Changes to a nanobody against a winged helix-turn-helix regulator

The target was a winged helix-turn-helix transcriptional regulator from Methanobrevibacter sp.

Target sequence: MNVNTQLNNFPIDNVVQLIRKKWVVQIINDLFFGKTRFHEFKENRPKLSNRVLSSCLKDMEENGLINRIVDRYDKKNVRYYLTEKGQALNKIIYEMAIFSVDNENYTDQTKTELKSVFREKLL

Starting nanobody, numbered sequentially rather than by an antibody scheme: QVQLVESGGGLVQPGGSLRLSCAASRSTVSIIMMGWYRQAPGKERESVASHNNFGFTDYADSVKGRFTISRDNAKNTVYLQMNSLKPEDTAVYYCTTLLDGSRELSWGQGTQVTVSS

In silico complex, binder last:
Amino acid sequence: MNVNTQLNNFPIDNVVQLIRKKWVVQIINDLFFGKTRFHEFKENRPKLSNRVLSSCLKDMEENGLINRIVDRYDKKNVRYYLTEKGQALNKIIYEMAIFSVDNENYTDQTKTELKSVFREKLL
Amino acid sequence: QVQLVESGGGLVQPGGSLRLSCAASRSTVSIIMMGWYRQAPGKERESVASHNNFGFTDYADSVKGRFTISRDNAKNTVYLQMNSLKPEDTAVYYCTTLLDGSRELSWGQGTQVTVSS
């Protein structure tokens, strides 16, 4: 099987299906920035309902992007962590962030500072 | 599965310091997070500190500013620097890990920390 055949069958669609659903990219970014709790994912997102967030997190878990951990000694302590598969999206999230920064009307100093933060957290 | 070996516990006076360490055995499954729990006599275990693969840390409110967790990925080892120790910090301290794909933590055997005059 040659390279041209592999390119015609390249499963980019599989990656698109993982990240195109509403809120998935935003939650993955939150996880890279240290958020681990349900209420943290809702901060500054008034349009994100509990029902939608629960559905999104369940889907992400089923697709192998996150681990959902319930502490057996504190059942109220539910946390979410990226799996190894989820962590492998770091460069994709980084490039989306760089694109956004470059296409917004920031000062050059602000762009540099934002890009430095994303480089530190995602690379 | 992973084996965890804790060390560094002991007896210390109030205001003193201790450094706990925990080495994880090599595993075919990635370690996503390493952390510490503690259990004082007659009380339930509680989370103390955690450190994920990206360097993000989380601390219990009771230890913020006094305890620092750090990780050496090359050695699969996590450390807990405990400063300004108080009698209420007396507990068995347990090393924990989260393995990729697991729904529960793996636990070490525990190391005793006693803060007493």
């Amino acid at each position: 099987m040659n390279v041209n055949t592999q390119l015609n069958n390249f499963p980019i669609d599989n990656v698109v299906q993982l990240i195109r659903k509403k809120w998935v990219v935003q939650i993955i970014n939150d996880l890279f920035f240290g958020k681990t709790r349900f209420h943290e994912f809702k901060e500054n997102r008034p349009k994100l309902s509990n029902r939608v967030l629960s559905s999104c997190l369940k889907d992400m878990e089923e697709n192998g992007l996150i681990n959902r951990i319930v502490d057996r000694y504190d059942k109220k302590n539910v946390r979410y962590y990226l799996t190894e598969k989820g962590q492998a999206l770091n460069k994709i999230i980084y490039e989306m962030a760089i694109f956004s920064v470059d296409n917004e009307n920031y000062t050059d100093q602000t762009k540099t500072e934002l890009k430095s933060v994303f480089r530190e957290k995602l690379l | 599965q992973v084996q965890l070996v804790e060390s560094g516990g002991g007896l210390v006076q109030p205001g003193g310091s201790l450094r706990l360490s925990c080495a994880a055995s090599r595993s075919t499954v990635s370690i996503i997070m390493m952390g510490w729990y503690r259990q004082a006599p007659g009380k339930e275990r509680e989370s103390v500190a955690s450190h994920n693969n990206f360097g993000f840390t989380d601390y219990a409110d009771s230890v913020k500013g006094r305890f620092t967790i750090s990780r050496d990925n090359a050695k699969n080892t996590v450390y807990l620097q405990m400063n300004s120790l108080k009698p209420e910090d007396t507990a068995v301290y347990y090393c924990t890990t989260l393995l990729d794909g697991s729904r529960e933590l793996s636990w070490g055997q525990g190391t005793q920390v006693t803060v007493s005059s």

All structures and effects described here were computed, not measured, and real binding may differ.

Trial 1. With D100→K in CDR3, the binder likely ranked below the starting design, which served as the first template. The change replaced a short acidic side chain with a long basic one. Neither sequence could be placed reliably on the target, so no contact accounted for the decline.

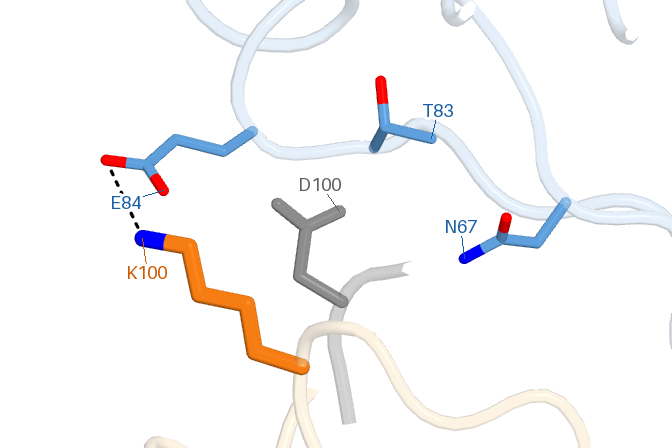
D100→K near target N67, T83 and E84, with the old side chain in gray, the new one in orange and target residues in blue. These views use one predicted model apiece and draw its polar contacts as dashes; the text goes by what most predictions agree on, which may be fewer bonds.

Trial 2. Against the template, I32→V in CDR1, F56→I in CDR2 and L98→F in CDR3 together likely lost on binding. Two hydrophobic side chains shrank and a third grew. The binder's position remained uncertain, and the three effects could not be separated.

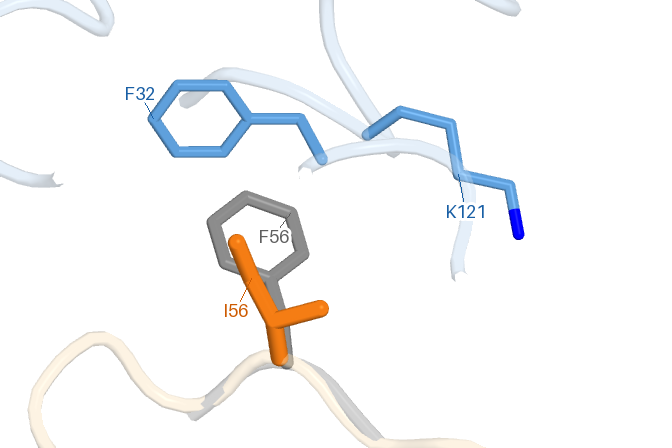
F56→I near target F32 and K121, with the old binder laid onto the new pose.

Trial 3. With I32→F in CDR1 and both D100→Y and R103→N in CDR3, the binder was predicted to underperform the template. The set added two aromatic rings and removed two charges. No dependable interface emerged to show which change mattered.

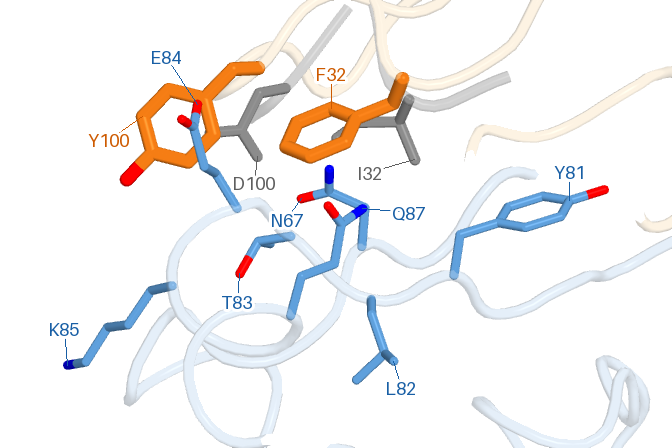
I32→F and D100→Y near target N67, Y81, T83, E84 and Q87.

Trial 4. S102→D in CDR3 gave a worse predicted binder. A small neutral side chain became acidic, but with the binding mode still unresolved, the cost could not be traced to any target residue.

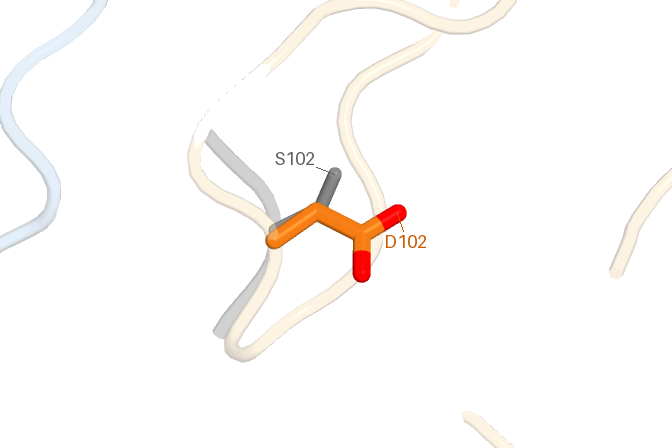
S102→D, with no target residue close enough to be drawn.

Trial 5. With S30→H in CDR1, the target was expected to be engaged less well than by the template. An imidazole ring took the place of a small hydroxyl group. The model again settled on no clear arrangement, leaving the result unexplained.

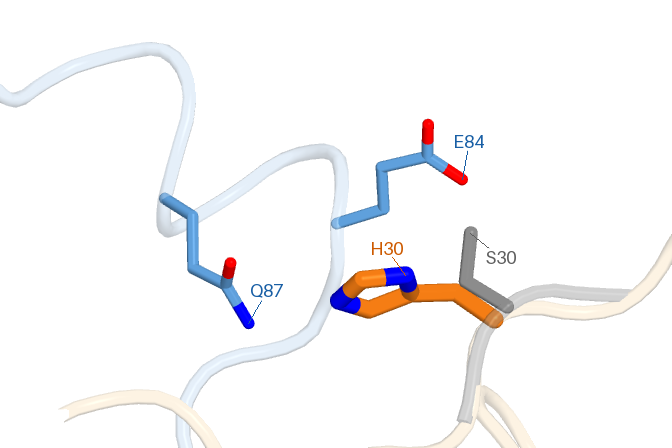
S30→H near target E84 and Q87.

Trial 6. With S30→L in CDR1, F56→L in CDR2 and G101→P in CDR3, the binder likely ranked below the template. These changes removed a hydroxyl group and an aromatic ring and restricted the CDR3 backbone. There were no trustworthy contacts to compare, and the starting design remained the template.

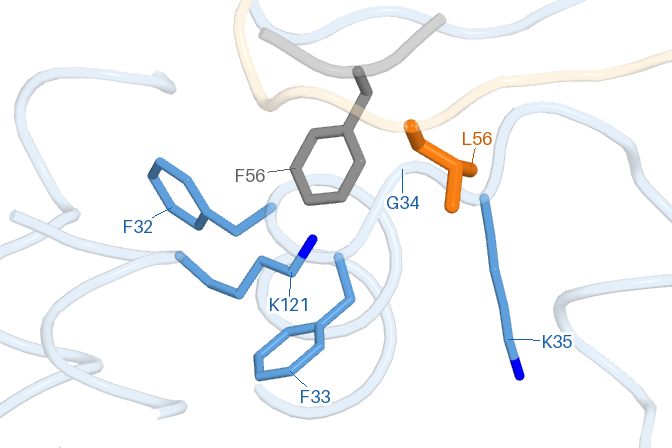
F56→L near target F32, F33, G34 and K121.

Trial 7. Against the template, M33→L in CDR1 likely won on binding by a wide margin. The binder now adopted a well-defined pose, in which its L33 packed against Y81 on a target strand. Leucine is branched and less flexible than methionine, and may have presented a better-shaped hydrophobic surface to the aromatic ring. This variant became the template.

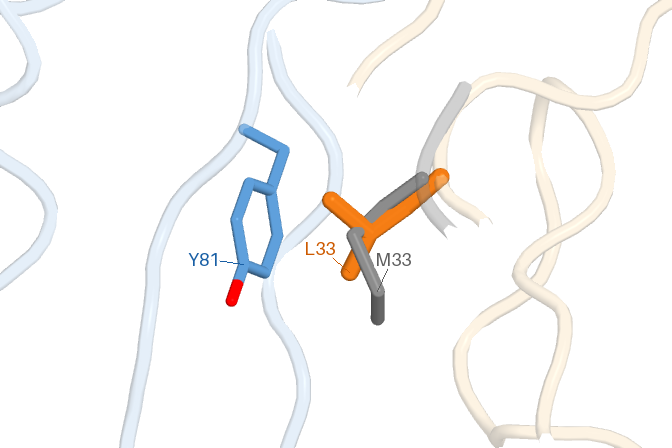
M33→L beside target Y81.

Trial 8. With D100→V in CDR3, the binder was predicted to underperform the template severely. Binder D100 had rested against target E84 and hydrogen-bonded to its backbone, despite the proximity of the two negative charges. With valine, the defined pose was lost. The hydrogen bond, which a valine side chain cannot make, was probably worth more than relief from the repulsion. This reading was consistent with trial 1, since the lysine side chain cannot accept a hydrogen bond either.

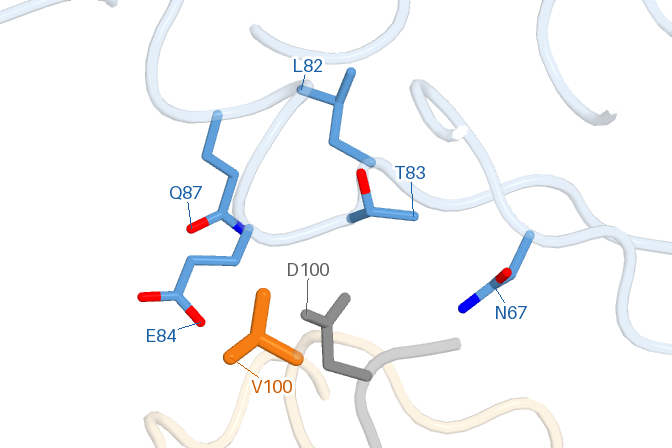
D100→V near target N67, T83, E84 and Q87.

Trial 9. F56→N in CDR2, with S102→L and E104→D in CDR3, gave a better predicted binder. Binder F56 had packed against target F33 and G34. N56 kept the contact with G34 and added hydrogen bonds to the backbone of target F32 and to K121, suggesting that a small amide suited the polar groups at this helix end. Before and after, binder position 102 only grazed target N67 and I69, and position 104 only grazed I69. Binder L98 and G101 lost their contacts with target N67. The new hydrogen bonds were a plausible source of the gain, although F56→N was not tested alone. All three changes were carried forward.

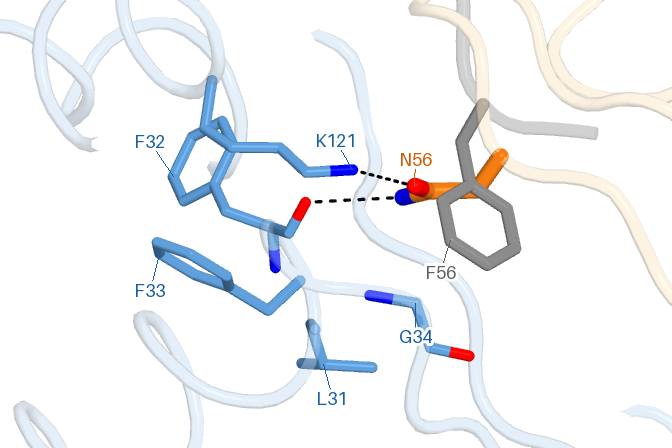
F56→N among target L31, F32, F33, G34 and K121.

Trial 10. With N52→D in CDR2, the target was expected to be engaged far better than by the template. Binder N52 had made no consistent contact, and D52 merely brushed target L31, too little to explain so large a gain. The carboxylate may have acted indirectly, for example by steadying CDR2. This variant became the template.

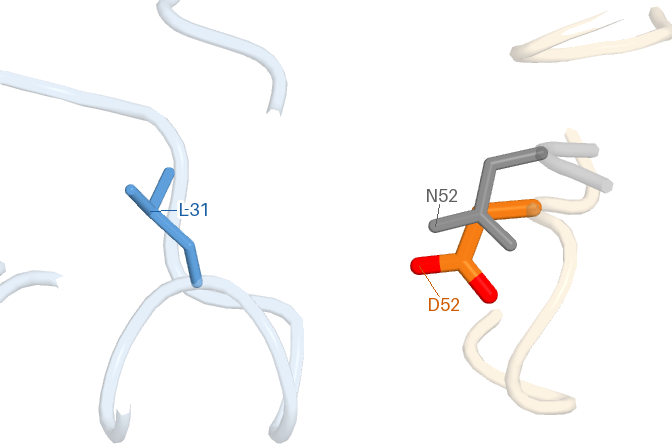
N52→D near target L31.

Trial 11. With F54→Y in CDR2, the binder likely ranked far below the template. Binder F54 had packed against target F32 and Q87, while its backbone hydrogen-bonded to K121. Y54 instead hydrogen-bonded to the backbone of target L31 and lay against G34 and Y81, and the binder shifted. Binder I32 moved from target T83 to Y81, binder L33 and S50 gained contacts with target R79, and binder S30 lost both its hydrogen bond and its packing with target E84. The added hydroxyl probably did not fit the original site, and the new contacts apparently failed to make up for those lost.

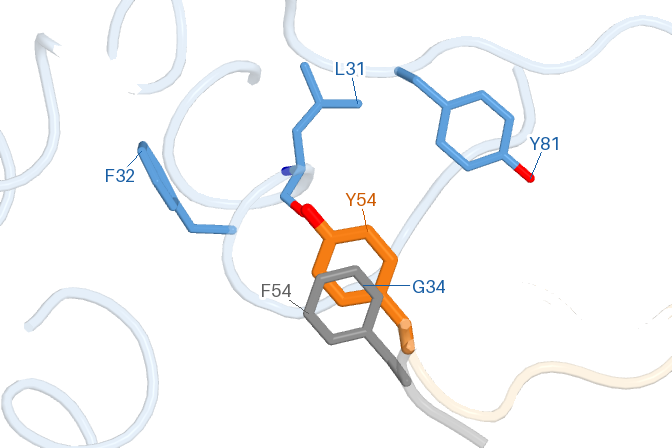
F54→Y near target L31, F32, G34 and Y81, with the old binder laid onto the new pose.

Trial 12. Against the template, I32→H in CDR1 with F54→D and N56→Q in CDR2 likely lost heavily on binding. In the template, binder I32 packed against target T83, F54 lay on target F32 and Q87, and N56 hydrogen-bonded to target F32 and K121. The variant could no longer be positioned with confidence. Making two hydrophobic side chains polar and lengthening the amide could each have disturbed the fit, but no single change could be blamed.

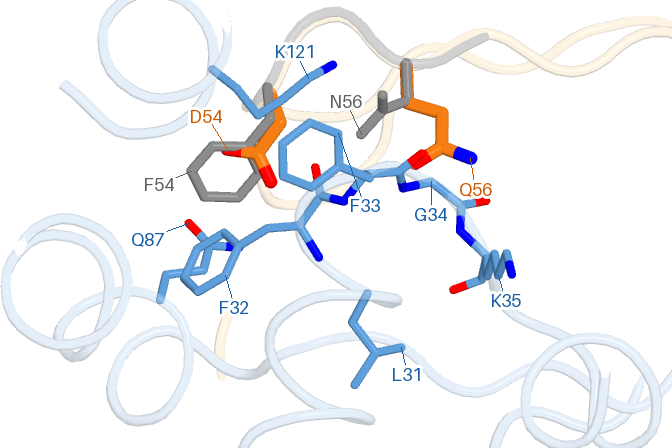
N56→Q and F54→D near target F32, F33, G34, Q87 and K121, with the variant laid onto the template's pose.

Trial 13. With T28→I in CDR1, the binder was predicted to fall far short of the template. Binder T28 had no persistent contact with the target, yet isoleucine left the complex without a reliable pose. The contacts offered no explanation, though the threonine hydroxyl may have helped to shape CDR1.

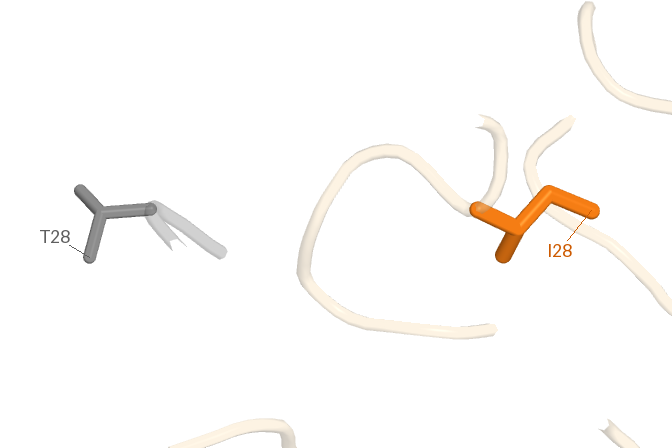
T28→I, with the variant laid onto the template's pose and no target residue close enough to be drawn.

Trial 14. L102→S in CDR3 produced essentially no change in predicted binding. Leucine and the restored serine both made only marginal contact with target N67 and I69. This suggested that the leucine had contributed little in trial 9. The template kept L102.

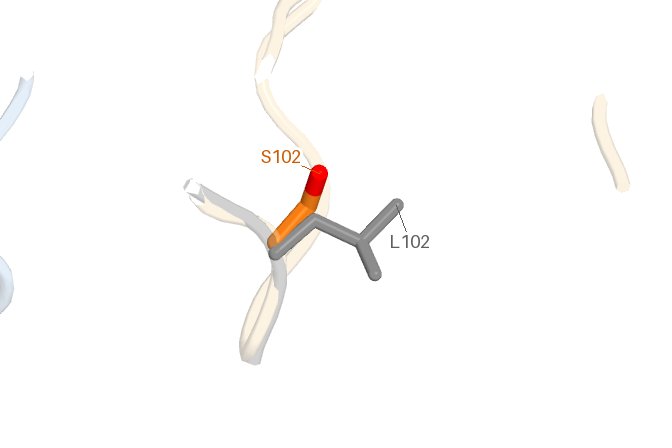
L102→S, with no target residue close enough to be drawn.

Trial 15. With R103→K in CDR3, the target was expected to be engaged about as well as by the template. Both side chains formed a salt bridge with target E61, so a positive charge on a long side chain appeared sufficient. The template kept R103.

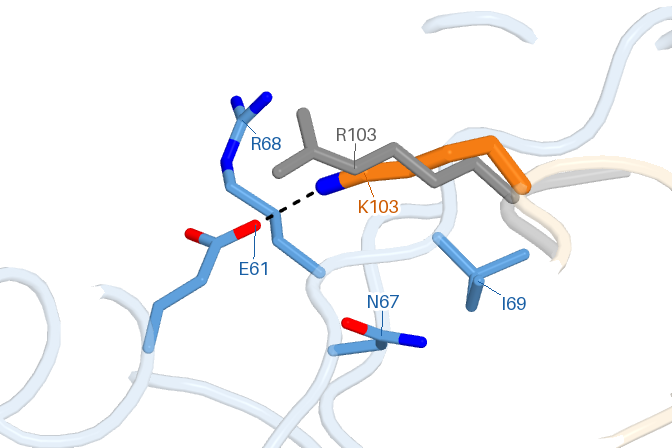
R103→K near target E61, N67, R68 and I69.

Trial 16. With L98→I in CDR3, the binder likely ranked below the template. Both isomers packed against target I69 and Y81. Elsewhere, binder D100 gained packing with target T83, while binder S30 lost its packing with target E84. Branching closer to the backbone may have altered how the loops sat on the target, though the contacts differed too little to establish this. The change was not kept.

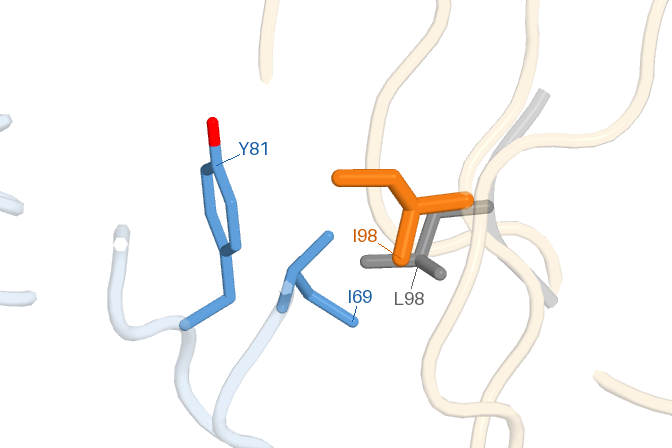
L98→I beside target I69 and Y81.

The best design overall was that of trial 10, which carried M33→L, N52→D, F56→N, S102→L and E104→D. It had a confidently modelled interface and was predicted to bind far better than the starting design.

Final sequence: QVQLVESGGGLVQPGGSLRLSCAASRSTVSIILMGWYRQAPGKERESVASHDNFGNTDYADSVKGRFTISRDNAKNTVYLQMNSLKPEDTAVYYCTTLLDGLRDLSWGQGTQVTVSS

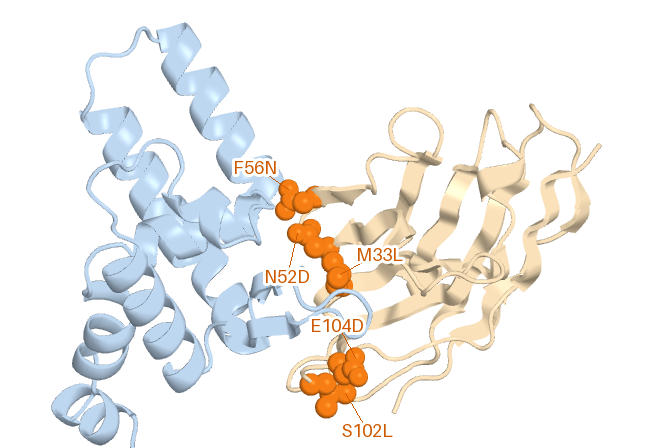
The whole final complex, with the target in pale blue, the binder in pale orange and the side chains that differ from the start as orange spheres.

The predictions favored hydrophobic side chains of particular shapes, flanked by short polar ones. Against target Y81 and I69, leucine was preferred to methionine at binder position 33 and to isoleucine at 98. Target F32 and Q87 were best met by phenylalanine at binder position 54. Binder N56 and D100 supplied hydrogen bonds to the target backbone at F32 and E84, and aspartate was strongly favored over asparagine at binder position 52, for reasons that remained unclear. Target E61 accepted either arginine or lysine at binder position 103, while position 102 tolerated serine or leucine.

Other modelled contacts were tested less directly or not at all. Binder S30 and N53 hydrogen-bonded to target E84 and Q87, binder I32 packed against target T83, and binder D58 and D104 formed salt bridges with target R79 and R72, respectively. Framework residues Y37, R45 and W107 packed against target Y73, with Y37 also hydrogen-bonding to target D71.

In the binder, the predictions argued most strongly against tyrosine at position 54, valine at 100 and isoleucine at 28. They favored keeping D100 despite the like charge beside it, and treating T28 with care despite its lack of steady contact with the target.